The starting design is a 71-residue minibinder that lays its strands and adjoining loops against a largely helical site on an anti-sigma factor antagonist from Microbispora.

Target: MVALMKDLRVTTNLHPPFTIITVTGELDAASQHLVREAAETPLTRPDVRLLFDLTHLDFIDSSGMDVILDCYSRLDQAGRVAVCGLSAHQQRLFDLMGITGRIPTYPTLQDALTYGAEP

Starting design: MRARRAVVREDGRDYVVRVVPGGDVEFEEDDDYLVIIGRYPDRPRPLILNFPKAKYSPEVIEAVKAAARAA

The two are predicted to dock like this:
């Protein structure tokens, strides 16, 4: 029986004021390029606001979290990157990386759309 | 100094812990997770390895810990 590899799936959806990047599966060094590629076009817009929806994320490590931090750095403005849907454990990982003090995190997508949309 | 690697193969995947000398390595562990945190003076952010115990056998968990300690 062949062991199943878990694939990362990345989709992008425009939901003003956000461009929502939804990430499903395992985000690590082997898969992070898919998120970087998905972010390339939105990052060309000076007014973009990125929301990473991680509700269905099964795994993340520092390589995956670096992607989010790199997007934050490229946008040069507080409030241009947000994250939602982290499990309690994933929230701890974000805390350990120092992300929480820079990038807002919301428990759910609906919370992010409600509270994160404020200017 | 060369980075040391431990490779543990399970379920058709290689699990690699890279150990770089000169850093501080810390473990956080509970019943559900092992997290290994490496802080190195030449890096702006920690390296974090995340091992959910639901996804990794006890043998993998112990091998990873042993590899990280041997640095």

On the binder's fifth strand, Ile48 forms backbone hydrogen bonds with target Ser62, while Asn50 and Pro52 rest on target Phe59. From the fourth strand, Tyr33, Val35 and Ile37 meet target His89, Leu93 and Leu96, respectively. Binder Glu28, Arg45 and Lys55 add salt bridges. All structures and outcomes here are computational predictions, with nothing measured in a laboratory. Each mutant is built from and compared with the best design so far, the incumbent, and substitutions always refer to the binder.

The first mutant carries Pro44Glu, at a loop position with no stable target contact. The resulting design is predicted to bind more tightly than the start and becomes the incumbent. Glu44 grazes target Arg102, so charge attraction may help, as might a more flexible loop.

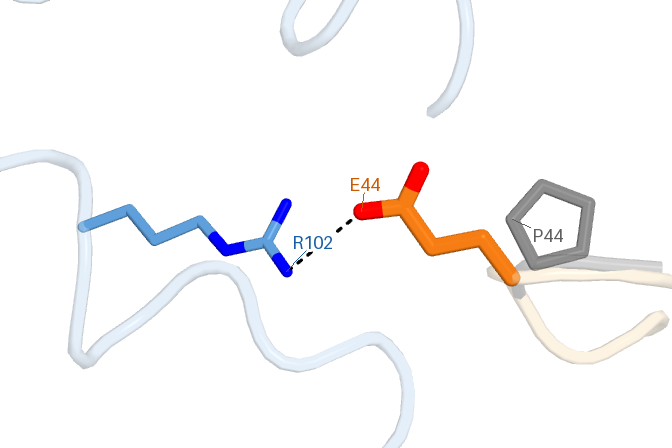
Pro44Glu near target Arg102, with the old side chain gray, the new one orange and target residues blue. Each close-up shows one of several predicted models, with close polar atoms joined by dashes; the text goes by what most predictions agree on, which may be fewer bonds.

Arg4Pro, in a loop, and Val64Ala, in the helix, replace residues that make no lasting contact with the target. Together they improve predicted binding, and both are carried forward with Glu44. Neither new residue engages the target, so the contacts do not explain the gain or apportion it.

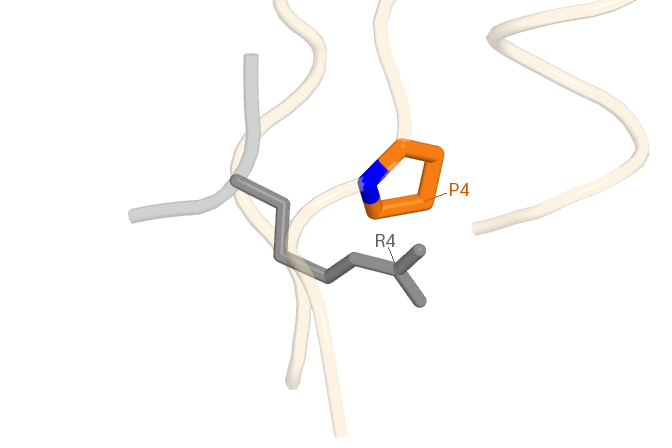
Arg4Pro, with the old binder overlaid on the new pose and no target residue near enough to draw.

Val35Thr alters a fourth-strand residue that lies against target Leu93. Calculations indicate that it strongly disfavors complex formation, and no reliable pose emerges. Threonine is about the size of valine but trades a methyl for a hydroxyl, which probably suits this nonpolar contact poorly.

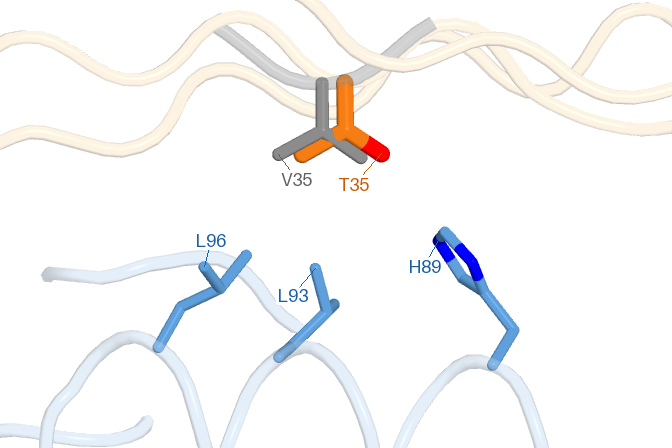
Val35Thr beside target His89, Leu93 and Leu96.

The next mutant combines Arg45Tyr and Asn50Asp. Loop residue Arg45 forms salt bridges with target Asp66 and Asp70 and lies along Leu69 and Met97. Asn50 contacts target Phe59 and Leu93 and hydrogen-bonds to His89 and the Ile60 backbone. The mutant is predicted to be a far looser binder. Tyr45 gives up the salt bridges but hydrogen-bonds to target Arg102, Asp50 loses the Ile60 bond, and binder Ile48 no longer packs against target Ser62. This mutant alone cannot separate the two substitutions.

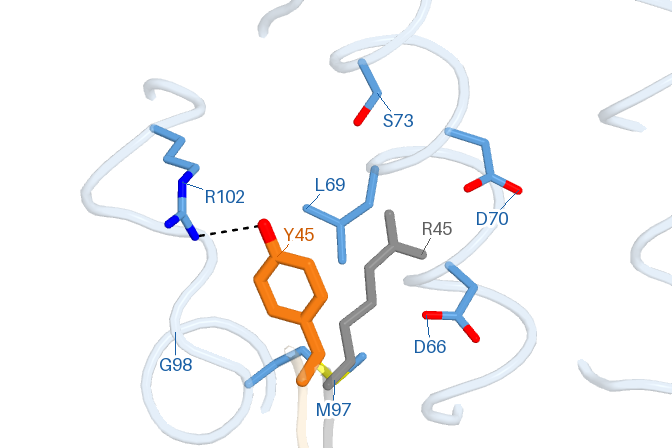
Arg45Tyr among target Asp66, Leu69, Asp70, Ser73, Met97 and Arg102.

Asp14Thr, on the second strand and without a target partner, accompanies Val35Thr at the contact with target Leu93. The pair is a major setback for predicted binding. Thr14 finds no partner, and Thr35 only brushes target His89 and Leu93. Given its effect alone, Val35Thr is probably sufficient to explain the loss.

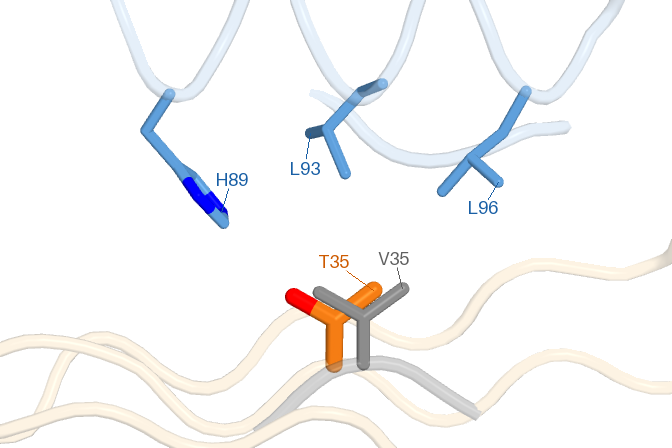
Val35Thr in the double mutant, near target His89, Leu93 and Leu96.

Pro46Tyr replaces a loop proline that rests on target Met97. In the calculations, it strongly disfavors association, leaving the binder without a trustworthy placement. Proline may hold the loop in shape, or the aromatic ring may be too large here.

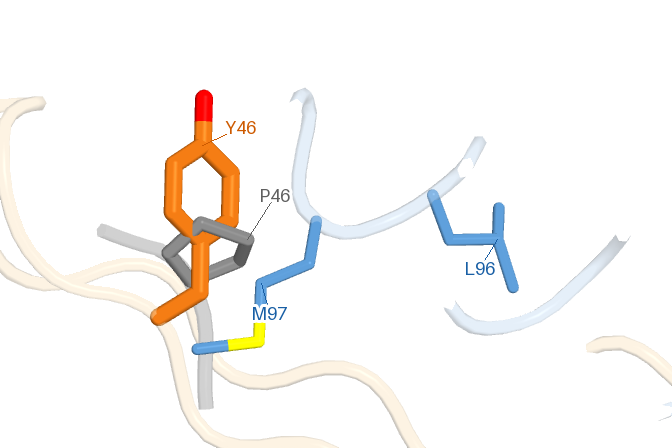
Pro46Tyr next to target Leu96 and Met97.

Leu47Thr changes a fifth-strand residue that only skims target Ser62, and Asn50Asp again changes the partner of target Ile60 and His89. The resulting design is expected to bind much more loosely. Thr47 still skims Ser62, and binder Ile48 gains contact with target Met65. Asp50 keeps the His89 bond but loses the one to Ile60, plausibly because a carboxylate, unlike an amide, cannot donate a hydrogen bond to a backbone carbonyl.

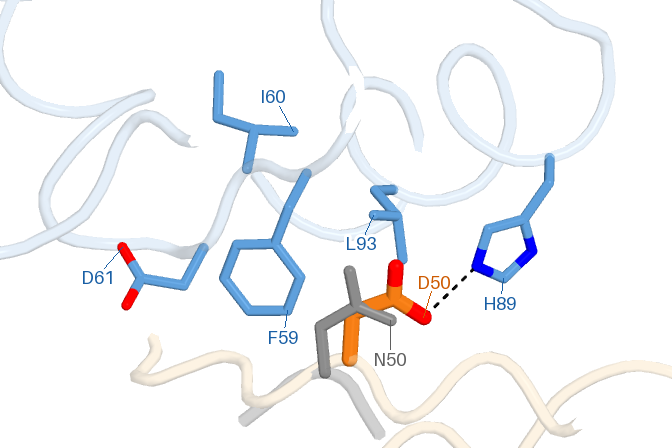
Asn50Asp among target Phe59, Ile60, Asp61, His89 and Leu93.

Arg45Tyr is now tested alone, replacing the partner of target Asp66 and Asp70. It is an essentially neutral change for predicted binding, and the incumbent is retained. Tyr45 lies against target Leu69, Met97, Ile99 and Arg102 and hydrogen-bonds to Arg102, which may offset the missing salt bridges. This points to Asn50Asp as the likelier source of the loss when the two were combined.

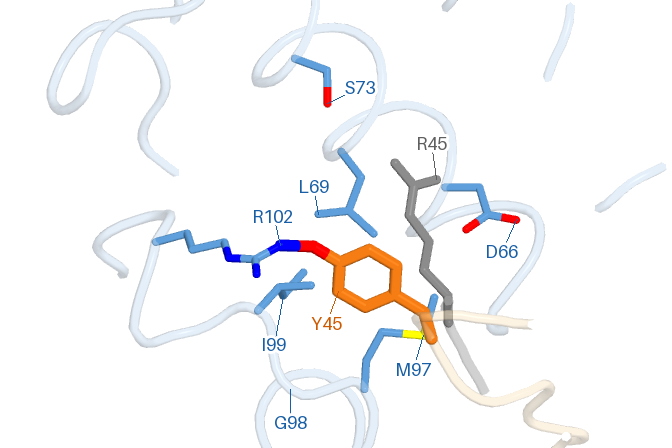
Arg45Tyr with target Asp66, Leu69, Met97, Ile99 and Arg102.

Arg5Val, at a first-strand position with no regular target contact, is paired with Asn50Asp at the hydrogen bonds to target Ile60 and His89. The combination is computed to weigh heavily against complex formation. Val5 stays clear of the target, while Asp50 again lacks the Ile60 bond, the more likely cause.

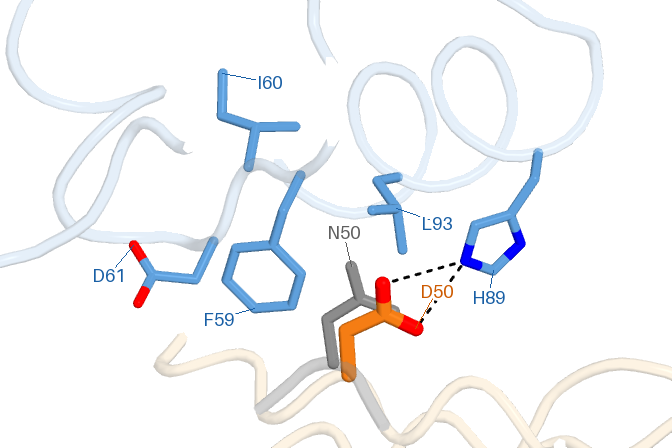
Asn50Asp from the mutant with Arg5Val, beside target Phe59, Ile60, His89 and Leu93.

Another mutant joins Val16Pro, at a noncontacting second-strand position, to Asn50Asp, where asparagine rests on target Phe59 and Leu93. It is modelled as a far weaker binder than the incumbent. The bond to target Ile60 is absent, and both Asp50 and binder Pro52 lose contact with Phe59. Proline may also distort the strand. Although Asn50Asp is never tested alone, its recurrence in large losses suggests that the amide matters.

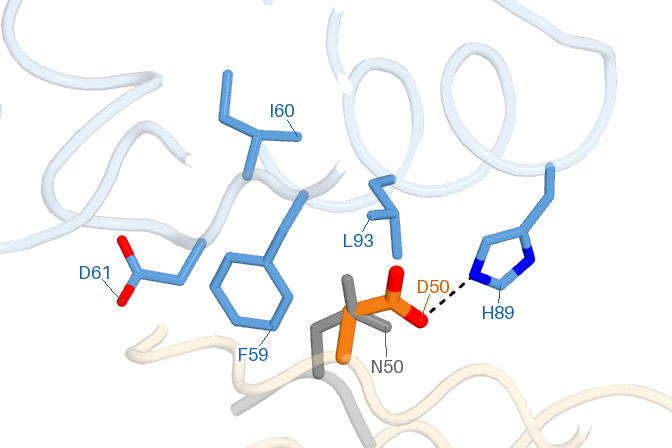
Asn50Asp from the mutant with Val16Pro, beside target Phe59, Ile60, His89 and Leu93.

Glu28Met and Arg45Ile replace a third-strand residue paired with target Arg92 and the loop residue paired with target Asp66 and Asp70. Introduced together, they sharply reduce predicted binding. Met28 settles on target Leu96, Ile45 makes only glancing contact with Asp66 and Met97, and binder Ile48 loses its packing against target Ser62. The salt bridges at both positions vanish with little apparent compensation, though each substitution's share is unknown.

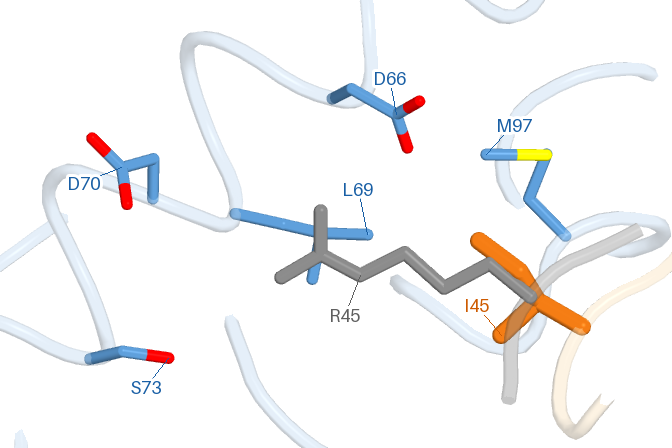
Arg45Ile near target Asp66, Leu69, Asp70, Ser73 and Met97.

Ile48Gly removes a side chain nestled against target Ser62, Leu96 and Met97, at the position whose backbone bonds to Ser62. Calculations indicate that it greatly disfavors the complex, and no dependable pose is found. Glycine presumably leaves the hydrophobic patch unfilled and may loosen the strand that presents those bonds.

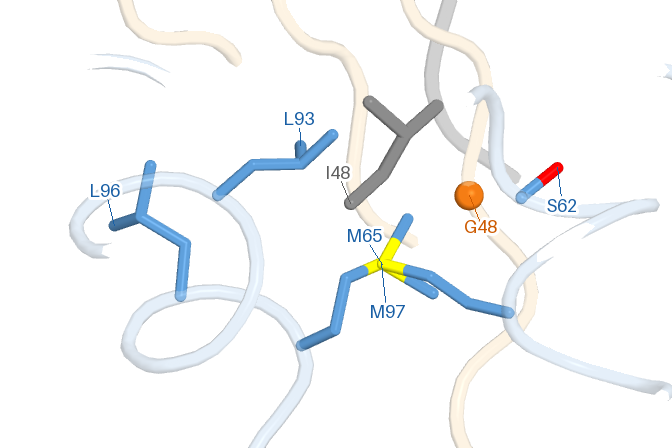
Ile48Gly facing target Ser62, Met65, Leu93, Leu96 and Met97.

Pro46Leu and Lys55His alter loop residues that respectively rest on target Met97 and form a salt bridge with target Glu26. The resulting mutant is a looser binder in the prediction. Leu46 only lightly touches target Ser62, Leu96 and Met97, His55 has no stable partner, and binder Arg45 loses contact with Met97. An altered loop shape, the missing salt bridge or both could be responsible.

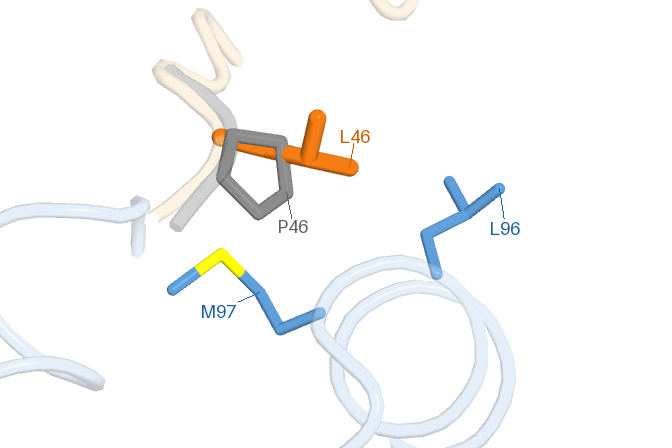
Pro46Leu beside target Leu96 and Met97.

Ile48Leu places an isomeric side chain at the contact with target Ser62, Leu96 and Met97. The substitution is about neutral for predicted binding and is not adopted. Leu48 preserves those contacts and the backbone bonds and also reaches target Met65 and Leu93, while binder Arg45 loses Met97. Taken with the glycine result, this suggests that hydrophobic bulk matters more than exact branching.

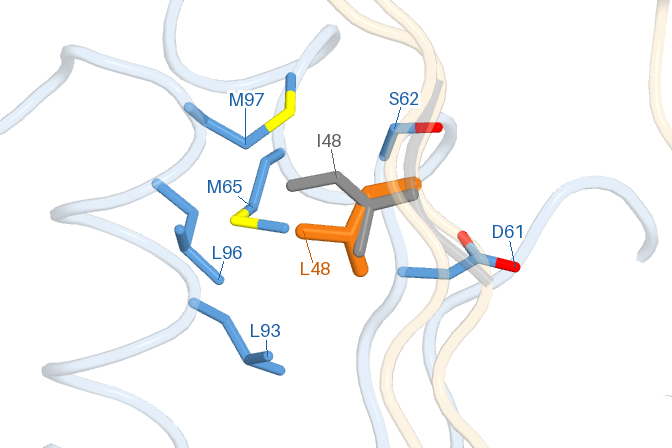
Ile48Leu among target Ser62, Met65, Leu93, Leu96 and Met97.

Val35Arg and Asn50Leu change two residues that contact target Leu93, the latter also bonded to Ile60 and His89. By calculation, the pair strongly disfavors complex formation, and the binder cannot be placed with confidence. Arginine brings charge to a nonpolar contact, and a leucine side chain cannot form hydrogen bonds, so either could be costly.

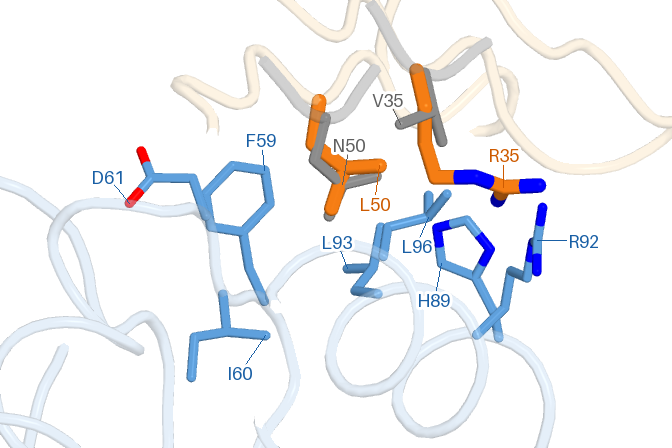
Asn50Leu and Val35Arg, overlaid on the earlier design's pose, near target Phe59, Ile60, His89, Arg92, Leu93 and Leu96.

Glu28Tyr replaces the salt-bridge partner of target Arg92. This mutant is predicted to bind less tightly than the incumbent. Tyr28 makes only marginal contact with target Arg92 and Leu96, apparently too little to replace the charge pairing.

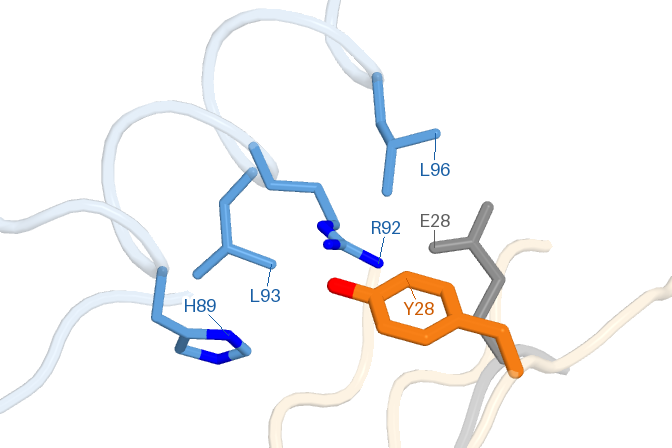
Glu28Tyr near target His89, Arg92, Leu93 and Leu96.

Asn50Tyr and Lys55Gly replace the residue bonded to target Ile60 and His89 and the residue paired with target Glu26. Together they are a severe setback for predicted binding, and no credible pose results. Tyrosine may crowd the site while glycine forfeits the salt bridge, but their effects cannot be separated.

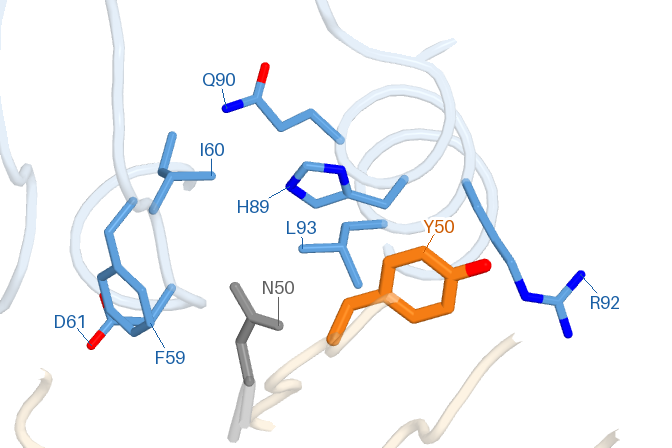
Asn50Tyr among target Phe59, Ile60, His89, Arg92 and Leu93.

The best design overall carries Arg4Pro, Pro44Glu and Val64Ala. It is predicted to bind better than the start, with a confidently modelled interface that largely retains the original contacts and adds a hydrogen bond from binder Arg39 to the backbone of target Leu96.

Final design: MRAPRAVVREDGRDYVVRVVPGGDVEFEEDDDYLVIIGRYPDRERPLILNFPKAKYSPEVIEAAKAAARAA

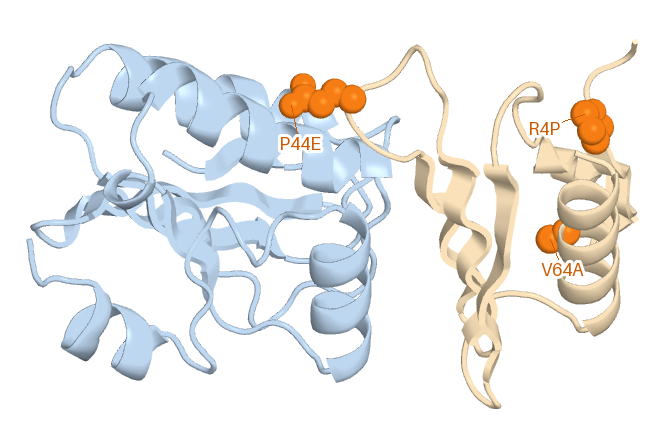
The final complex, with the target pale blue, the binder pale orange and side chains that differ from the start as orange spheres.

For this target, the predictions favor a strand bonded to target Ser62 with nonpolar side chains covering Leu93, Leu96 and Met97: isoleucine or leucine at binder position 48, valine at 35 and proline at 46. Asparagine appears best suited to binder position 50, where it bonds to both target Ile60 and His89, although every replacement there came with a second substitution.

Around this core, the predictions favor glutamate at binder position 28 opposite target Arg92 and glutamate at 44 near target Arg102. Binder position 45 accepts either arginine, which pairs with target Asp66 and Asp70, or tyrosine, which packs against the target instead. Lysine at 55, opposite target Glu26, is worth keeping on less direct evidence. The computed results argue against polar side chains at 35, glycine at 48, tyrosine at 28 or 46 and, probably, loss of the amide at 50.